# Substitutions in a minibinder against a Hymenobacter protein

The target is a T9SS type A sorting domain-containing protein from Hymenobacter.

Target sequence: MVSGSMSARTALATAAPTASGATKAQAELQLFPNPTTADRIELVLQTASEQPATIRLFDVTGRLMHQETVRLYSGSNQLHLVPAKTLPAGIYQLSVAEFGLSQKLVIK

Starting binder sequence: MTIDEFVAALSPEDRERFERAVAKYAPGVDPEELRRMFDLRLRNFEEAGVSIEEMLDKQIFYLELLN

In silico complex, binder last:
């Protein structure tokens, strides 16, 4: 793990660019493919710890489109999200509450 | 809660951070439209149970995302 942590920067260094209080939990979120189709919402969460994670998907108006709580294990966690309704094409924010992570998801 | 009320309750440091993000990412946006979008997202995030601690970062993320 690279010691330079925060966002890409949070992988390692506790002396992150913002410097104040942002390094409580270390995790990395990858979405692939992205853009994707609504039936292929795939992500990998890498974490150093075993803990629950609350994954939320918001549309551009902040409306919650999907929420799921999963248990993460140390290392790489691969997840496939199946929202109750097929998401329309558009831009979404995927977030993981416990780590303060967010990424753009594009549904085509 | 309105975006004006939310911003008024922020620490001076966080308020400054928010205002800097608006100036950087939305400098030409009609202030009334910007307020409307912030209010809409704030309401929806509250309904979703987004914590007050996360609220500022999520609003700033959308400024970055949508510019």
């Amino acid at each position: 793990m690279v010691s330079g942590s925060m966002s890409a920067r949070t992988a390692l260094a506790t002396a992150a660019p913002t410097a104040s209080g942002a390094t409580k939990a270390q995790a990395e979120l990858q979405l692939f493919p992205n853009p994707t189709t609504a039936d292929r919402i795939e992500l990998v969460l890498q974490t150093a710890s075993e803990q629950p994670a609350t994954i939320r998907l918001f549309d551009v108006t902040g409306r919650l489109m999907h929420q799921e709580t999963v248990r993460l294990y140390s290392g790489s966690n691969q997840l496939h999200l199946v929202p109750a309704k097929t998401l329309p094409a558009g831009i979404y924010q995927l977030s993981v509450a416990e780590f303060g992570l967010s990424q753009k998801l594009v549904i085509k | 809660m309105t975006i004006d009320e939310f911003v008024a309750a922020l620490s001076p440091e966080d308020r400054e951070r928010f205002e800097r993000a608006v100036a950087k990412y939305a400098p030409g946006v009609d202030p009334e439209e910007l307020r409307r979008m912030f209010d809409l997202r704030l309401r929806n995030f509250e309904e979703a149970g987004v914590s007050i601690e996360e609220m500022l970062d999520k609003q700033i993320f959308y400024l970055e995302l949508l510019n």

Every structure here is modelled, and every binding outcome is a prediction drawn from the modelled interface, not a measurement.

## Round 1: Y25R

What follows when arginine replaces Tyr25 in the binder's second helix?

Predicted affinity is essentially unchanged. Neither side chain keeps up contact with the target, so the new charge has no evident partner. The starting design remains the incumbent.

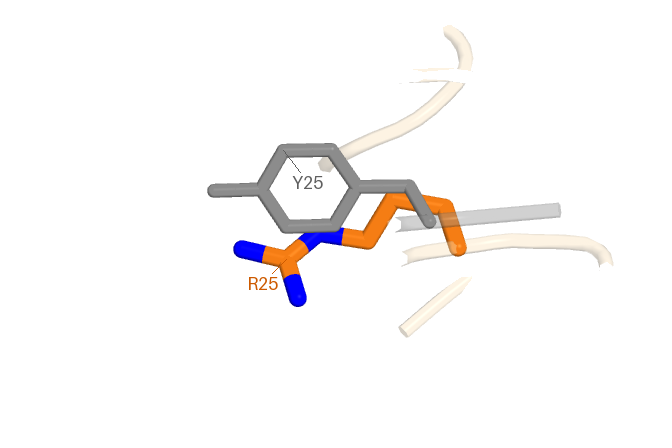
Y25R, with no target residue near enough to draw; close-ups show old side chains in gray, new ones in orange and target residues in blue. The close-ups each come from a single predicted structure, whose polar contacts are dashed; the discussion ignores those that don't recur across predictions.

## Round 2: V50L/Y62R

How does the binder fare with leucine at loop position 50 and arginine at position 62 in helix 4?

It is predicted to bind far more weakly, and both substitutions are dropped. Val50 lies against the target's Phe58, while Tyr62 touches target Asp59, Val60 and Gln93 and hydrogen-bonds to the Asp59 backbone. The variant cannot be placed reliably, and this round alone cannot say which change is responsible.

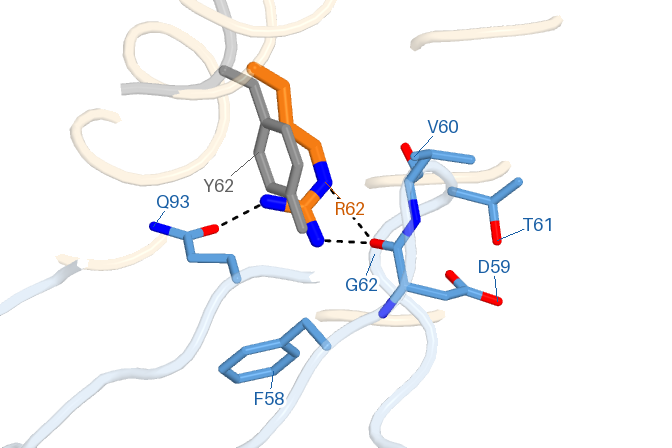
Y62R beside target Phe58, Asp59, Val60, Thr61, Gly62 and Gln93.

## Round 3: F61S

What does serine do in place of Phe61 in helix 4?

It is expected to hurt, so the incumbent stays. The binder's phenyl ring covers target strand residues Gln93, Ser102 and Gln103. With serine, no dependable binding arrangement emerges, probably because so small a side chain leaves that surface uncovered.

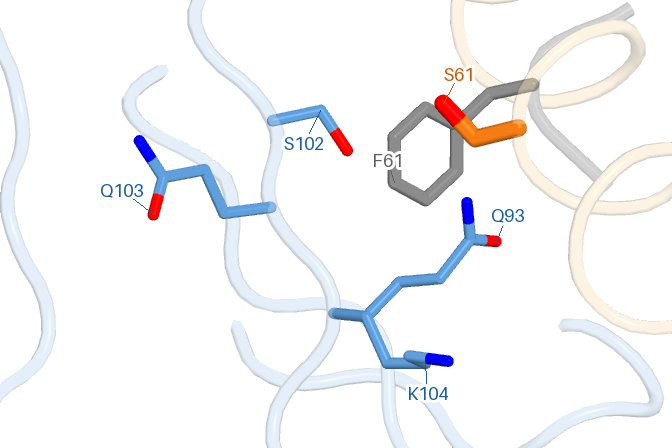
F61S with target Gln93, Ser102, Gln103 and Lys104.

## Round 4: V50L/K58N

What if Leu50 is paired with asparagine at position 58 in helix 4?

Predicted affinity rises, and this variant becomes the incumbent. The longer Leu50 reaches the target's Arg56 as well as its Phe58. Asn58 keeps lysine's hydrogen bond to target Gln93 and rests against that residue, but gives up target Phe58 and Ser95.

Elsewhere, binder Phe61 gains target Lys104, while binder Tyr62 loses its backbone hydrogen bond and most of its contact. Neither substitution can claim the gain alone, though Leu50's presence here casts suspicion on Arg62 in round 2.

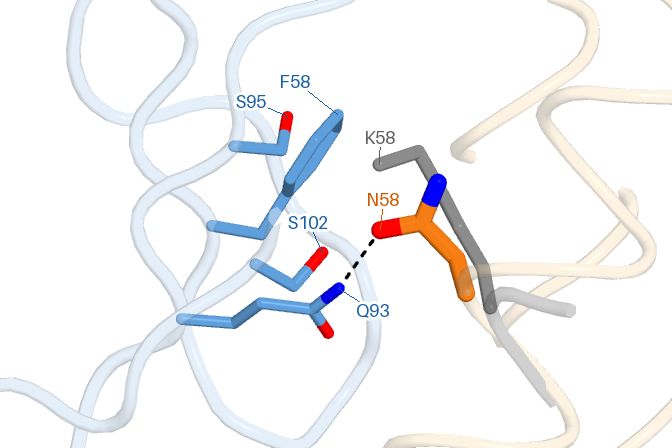
K58N with target Phe58, Gln93, Ser95 and Ser102.

## Round 5: R41E

What comes of reversing the charge of Arg41 in helix 3?

The result is a large predicted loss, and arginine stays. It lies along target Thr61 and hydrogen-bonds to the backbone of target Val60. Glutamate is shorter and cannot donate such a bond, which may be why the variant finds no convincing placement.

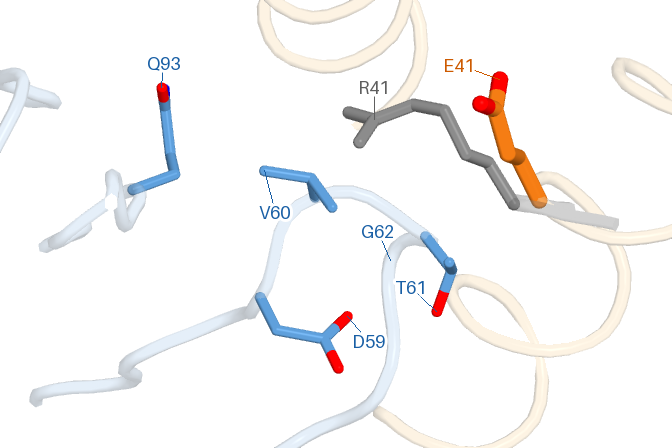
R41E near target Asp59, Val60, Thr61, Gly62 and Gln93.

## Round 6: E53S/E54Q

How does neutralizing two glutamates in helix 4 play out?

Predicted affinity holds about level, and the incumbent is kept. Glu53 and Glu54 form salt bridges with target Lys24 and Arg56, respectively. Ser53 has no lasting contact, Gln54 only grazes target Arg56 and Ala97, and binder Asn58 fits less closely against target Gln93. The bridges seem to add little, perhaps because water competes for these charges.

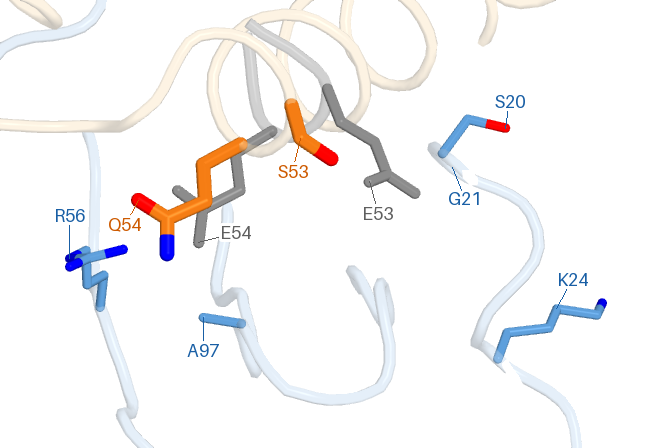
E53S/E54Q with target Ser20, Gly21, Lys24, Arg56 and Ala97.

## Round 7: Y62Q

How does glutamine compare with the binder's Tyr62?

It outperforms tyrosine in silico and is carried forward. In the incumbent, tyrosine merely brushes target Val60. Gln62 settles against that valine and hydrogen-bonds to both the target's Asp59 backbone and its Gln93. An amide can donate and accept hydrogen bonds, and this one appears to have the right reach. Binder Leu65 also gains contact with target Gln93, while binder Asn58 loses some.

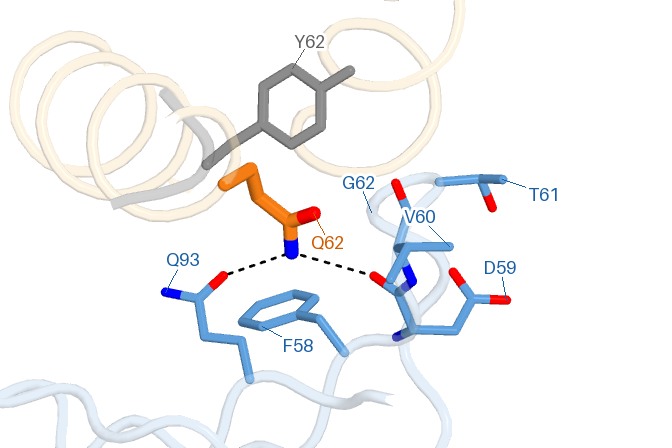
Y62Q among target Phe58, Asp59, Val60, Thr61, Gly62 and Gln93.

## Round 8: A26G/E64S

What happens with glycine at position 26 in helix 2 and serine at position 64 in helix 4?

The pair brings a predicted gain and joins the incumbent. Neither position engages the target consistently, before or after, and binder Leu65 loses its contact with target Gln93. The contacts do not explain the improvement.

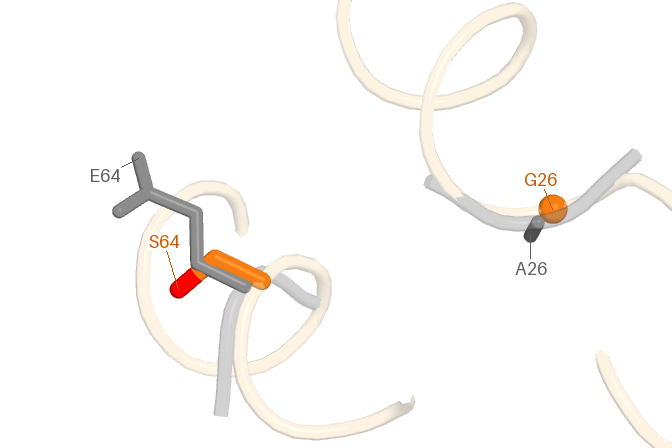
A26G/E64S, with the old binder overlaid on the new pose and no target residue close enough to draw.

## Round 9: N44R/F61L

What is the effect of arginine at position 44 in helix 3 together with leucine at 61?

Predicted affinity falls sharply, and the pair is discarded. Asn44 hydrogen-bonds to the backbone of target Thr61 and sits against target Gly62 and Arg63, while binder Phe61 spans target Gln93 and Ser102 through Lys104. The variant has no trustworthy bound structure. A positive charge beside Arg63, the missing ring, or both could be responsible.

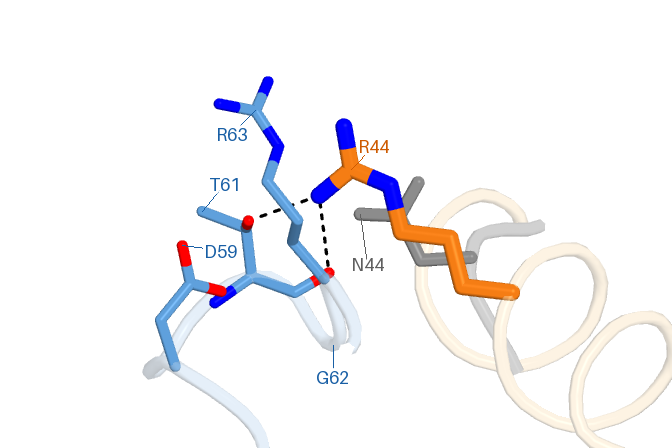
N44R near target Asp59, Thr61, Gly62 and Arg63.

## Round 10: D57N

What does swapping Asp57 in helix 4 for its amide do?

The binder is predicted to bind more tightly, making this the new incumbent. Neither residue stays in touch with the target. The binder repositions, and its Phe61 loses target Lys104. Removing a charge may act indirectly, but the contacts offer no explanation.

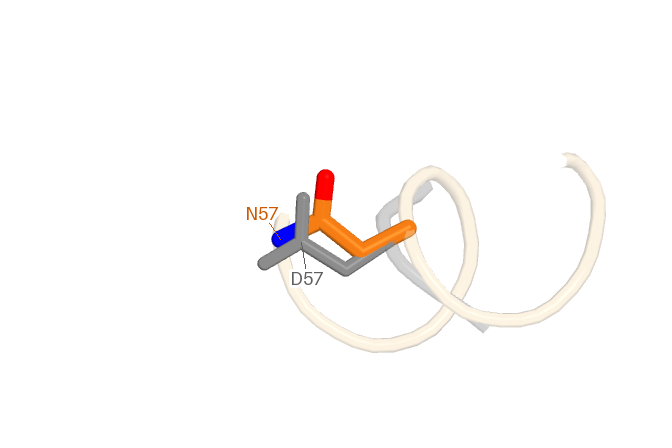
D57N, with no target residue within drawing range.

## Round 11: L40Y

How does tyrosine perform in place of Leu40 in helix 3?

It underperforms badly in silico, so leucine is retained. Both side chains touch target Thr61, but the binder sits differently with tyrosine. The larger ring may fit poorly beside this loop, though the contacts alone do not show why.

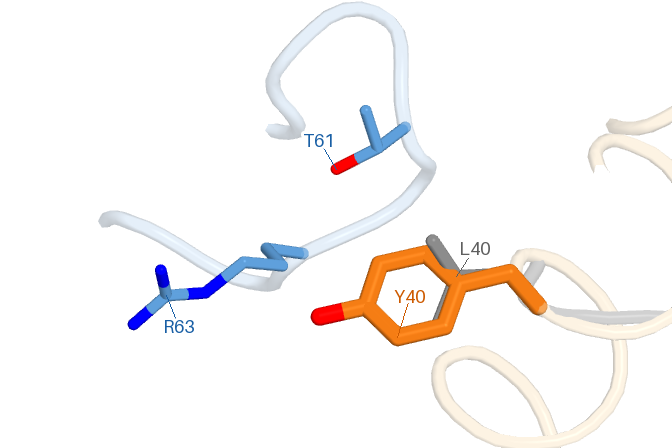
L40Y with target Thr61 and Arg63, the old binder overlaid on the new pose.

## Round 12: A48V

What changes when Ala48 in helix 3 grows to valine?

Little changes in predicted affinity, and alanine stays. Valine keeps the contact with target Leu64 and adds target Arg56, but the binder moves and its Leu50 leaves target Phe58. The gain and loss may cancel.

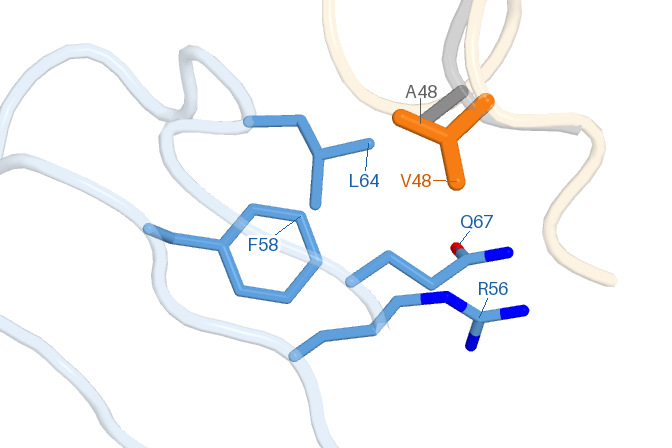
A48V with target Arg56, Phe58, Leu64 and Gln67.

## Round 13: N44Y/E53R

How does the binder respond to tyrosine at 44 and arginine at 53?

The combination is expected to hurt and is not kept. Tyr44 lies along target Thr61, Gly62 and Arg63, trading asparagine's bond to the Thr61 backbone for one to Arg63. Arg53 loses glutamate's faint contact with target Lys24, and as the binder moves, its Ala48 leaves target Leu64. Since position 53 tolerated serine, Tyr44 is a plausible cause, but charge reversal could also matter.

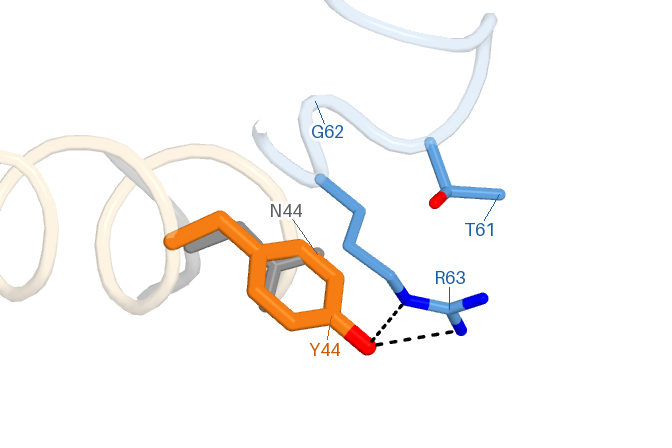
N44Y beside target Thr61, Gly62 and Arg63.

## Round 14: R41I/F61M

What results from isoleucine at 41 and methionine at 61?

A steep predicted loss follows, leaving the incumbent in place. Ile41 touches target Thr61 and Gly62 but lacks arginine's bond to the target's Val60 backbone. Met61 keeps phenylalanine's partners and adds target Lys104, and in the altered arrangement binder Asn58 bonds to target Ser95. These additions apparently cannot offset losing the backbone bond, the flat ring, or both.

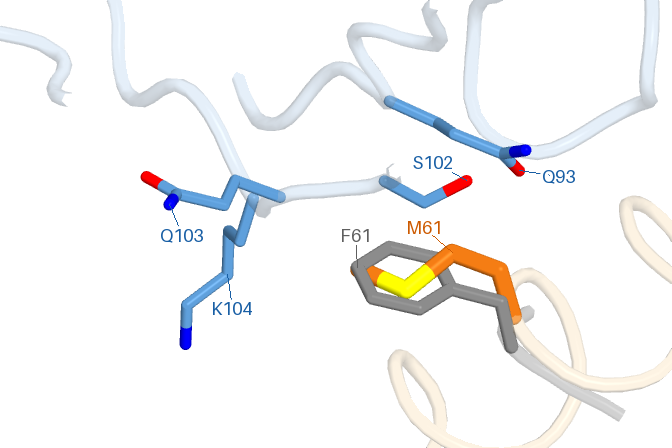
F61M with target Gln93, Ser102, Gln103 and Lys104.

## Round 15: F61M/Q62L

What if the binder's Met61 comes with leucine at 62?

This variant is predicted to bind much more weakly and is set aside. It cannot be positioned with confidence. Leucine's side chain cannot make glutamine's hydrogen bonds to target Asp59 and Gln93, and methionine lacks the ring that covers the target's strands. Their separate costs are unresolved.

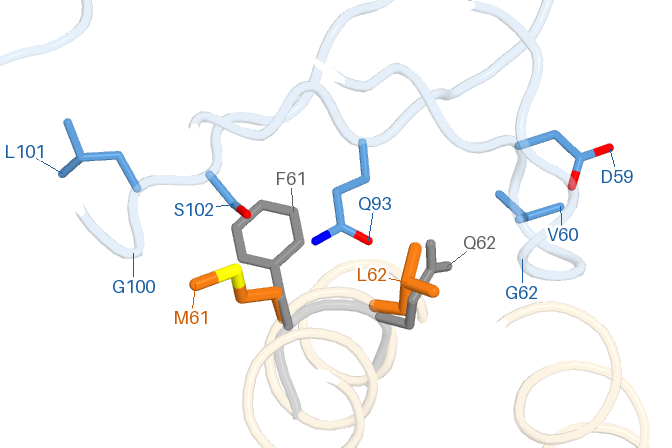
F61M/Q62L overlaid on the earlier design's pose, with target Asp59, Val60, Gly62, Gln93, Gly100, Leu101 and Ser102.

## Round 16: Q62R

How does arginine do at binder position 62 on its own?

Predicted affinity drops steeply, so glutamine stays. Arg62 loses the hydrogen bonds and only skims target Val60 and Gln93. The binder resettles, bringing its Arg41, Glu54 and Phe61 against target Gly62, Ala97 and Lys104, respectively, without recovering the loss. Arginine can donate hydrogen bonds, but its length and charge seem ill suited here, consistent with round 2.

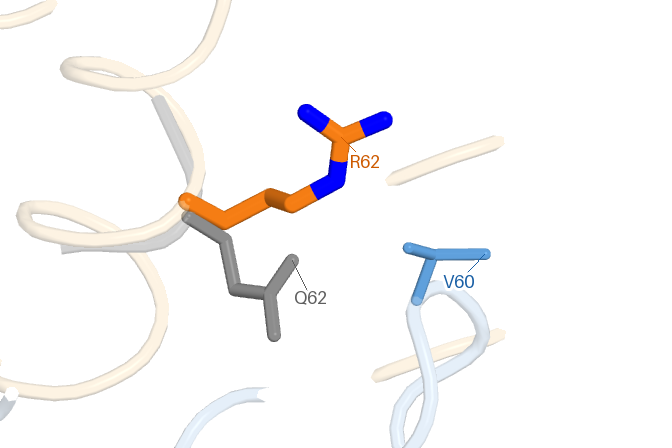
Q62R near target Val60, with the old binder overlaid on the new pose.

## Round 17: Q62M

What about methionine at that same position?

It is expected to hurt greatly and is rejected. Methionine is close to glutamine in size and still lies against target Val60 and Gln93, but the hydrogen bonds vanish and the binder moves. This suggests that filling the space is not enough without well-placed polar atoms.

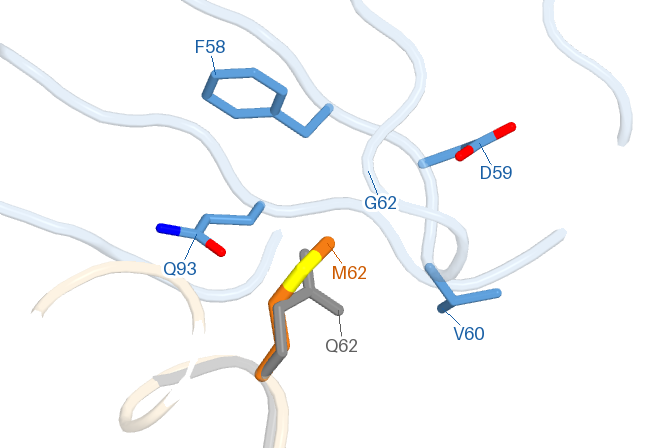
Q62M with target Phe58, Asp59, Val60, Gly62 and Gln93.

## Round 18: F45Q

What does glutamine bring in place of Phe45 in helix 3?

It brings a predicted loss, and phenylalanine remains. Both residues meet target Phe58 and Gly62, but a polar amide probably complements that aromatic ring and bare backbone less well. As the binder adjusts, its Arg41 gains target Gly62 and its Phe61 gains target Lys104, while its Gln62 slips off target Val60.

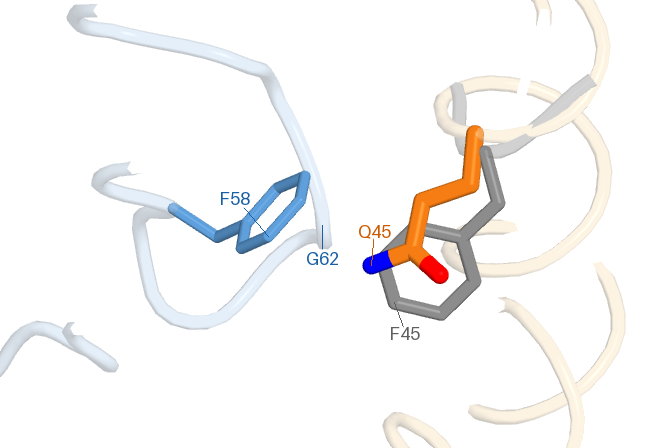
F45Q against target Phe58 and Gly62.

## Round 19: F45M/E54S

How does methionine at 45 fare alongside serine at 54?

The pair underperforms by a wide margin in silico, and the incumbent stands. Met45 still meets target Phe58 and Gly62, and Ser54 replaces the salt bridge to target Arg56 with a hydrogen bond. The binder shifts, pulling its Gln62 from the target's Asp59 backbone and Val60. Rounds 6 and 18 point toward the lost ring, though neither substitution is isolated here.

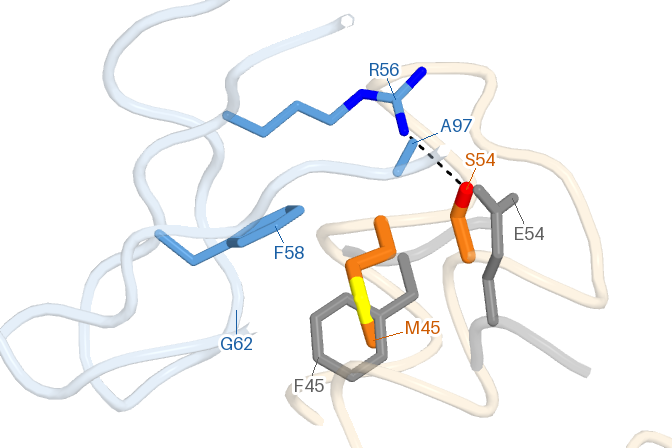
F45M/E54S with target Arg56, Phe58, Gly62 and Ala97.

## What the target wants from a binder

The best design is the incumbent from round 10, carrying A26G/V50L/D57N/K58N/Y62Q/E64S. It is predicted to bind far more tightly than the starting design, with a confidently modelled interface.

Final binder sequence: MTIDEFVAALSPEDRERFERAVAKYGPGVDPEELRRMFDLRLRNFEEAGLSIEEMLNNQIFQLSLLN

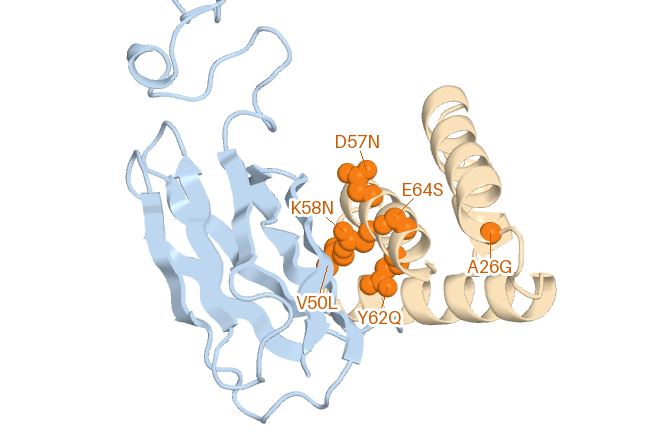
The final complex, with the target in pale blue, the binder in pale orange and side chains that differ from the start as orange spheres.

The predictions favor a binder that hydrogen-bonds to the backbone of the target's Asp59–Leu64 loop. Binder Arg41 reaches the Val60 backbone, Asn44 the Thr61 backbone, and Gln62 the Asp59 backbone along with target Gln93. Glutamine is the best residue tried at binder position 62.

They also favor aromatic rings at binder positions 45, against target Phe58 and Gly62, and 61, across target Gln93, Ser102 and Gln103. Around these, binder Leu40 meets target Thr61, Ala48 or valine meets target Leu64, and Leu65 meets target Ile91 and Lys104, though that leucine is never varied. Binder Leu50 and Asn58 are supported as a pair, and the salt bridges from binder positions 53 and 54 appear dispensable. The predicted gains from D57N and A26G/E64S remain unexplained by contacts.

The predictions argue against tyrosine at binder position 40, glutamate at 41, arginine or methionine at 62, and polar replacements for either phenylalanine. Every variant that gives up binder Arg41, Asn44, Phe45, Phe61 or Gln62 is predicted to bind more weakly, even when it gains contacts elsewhere.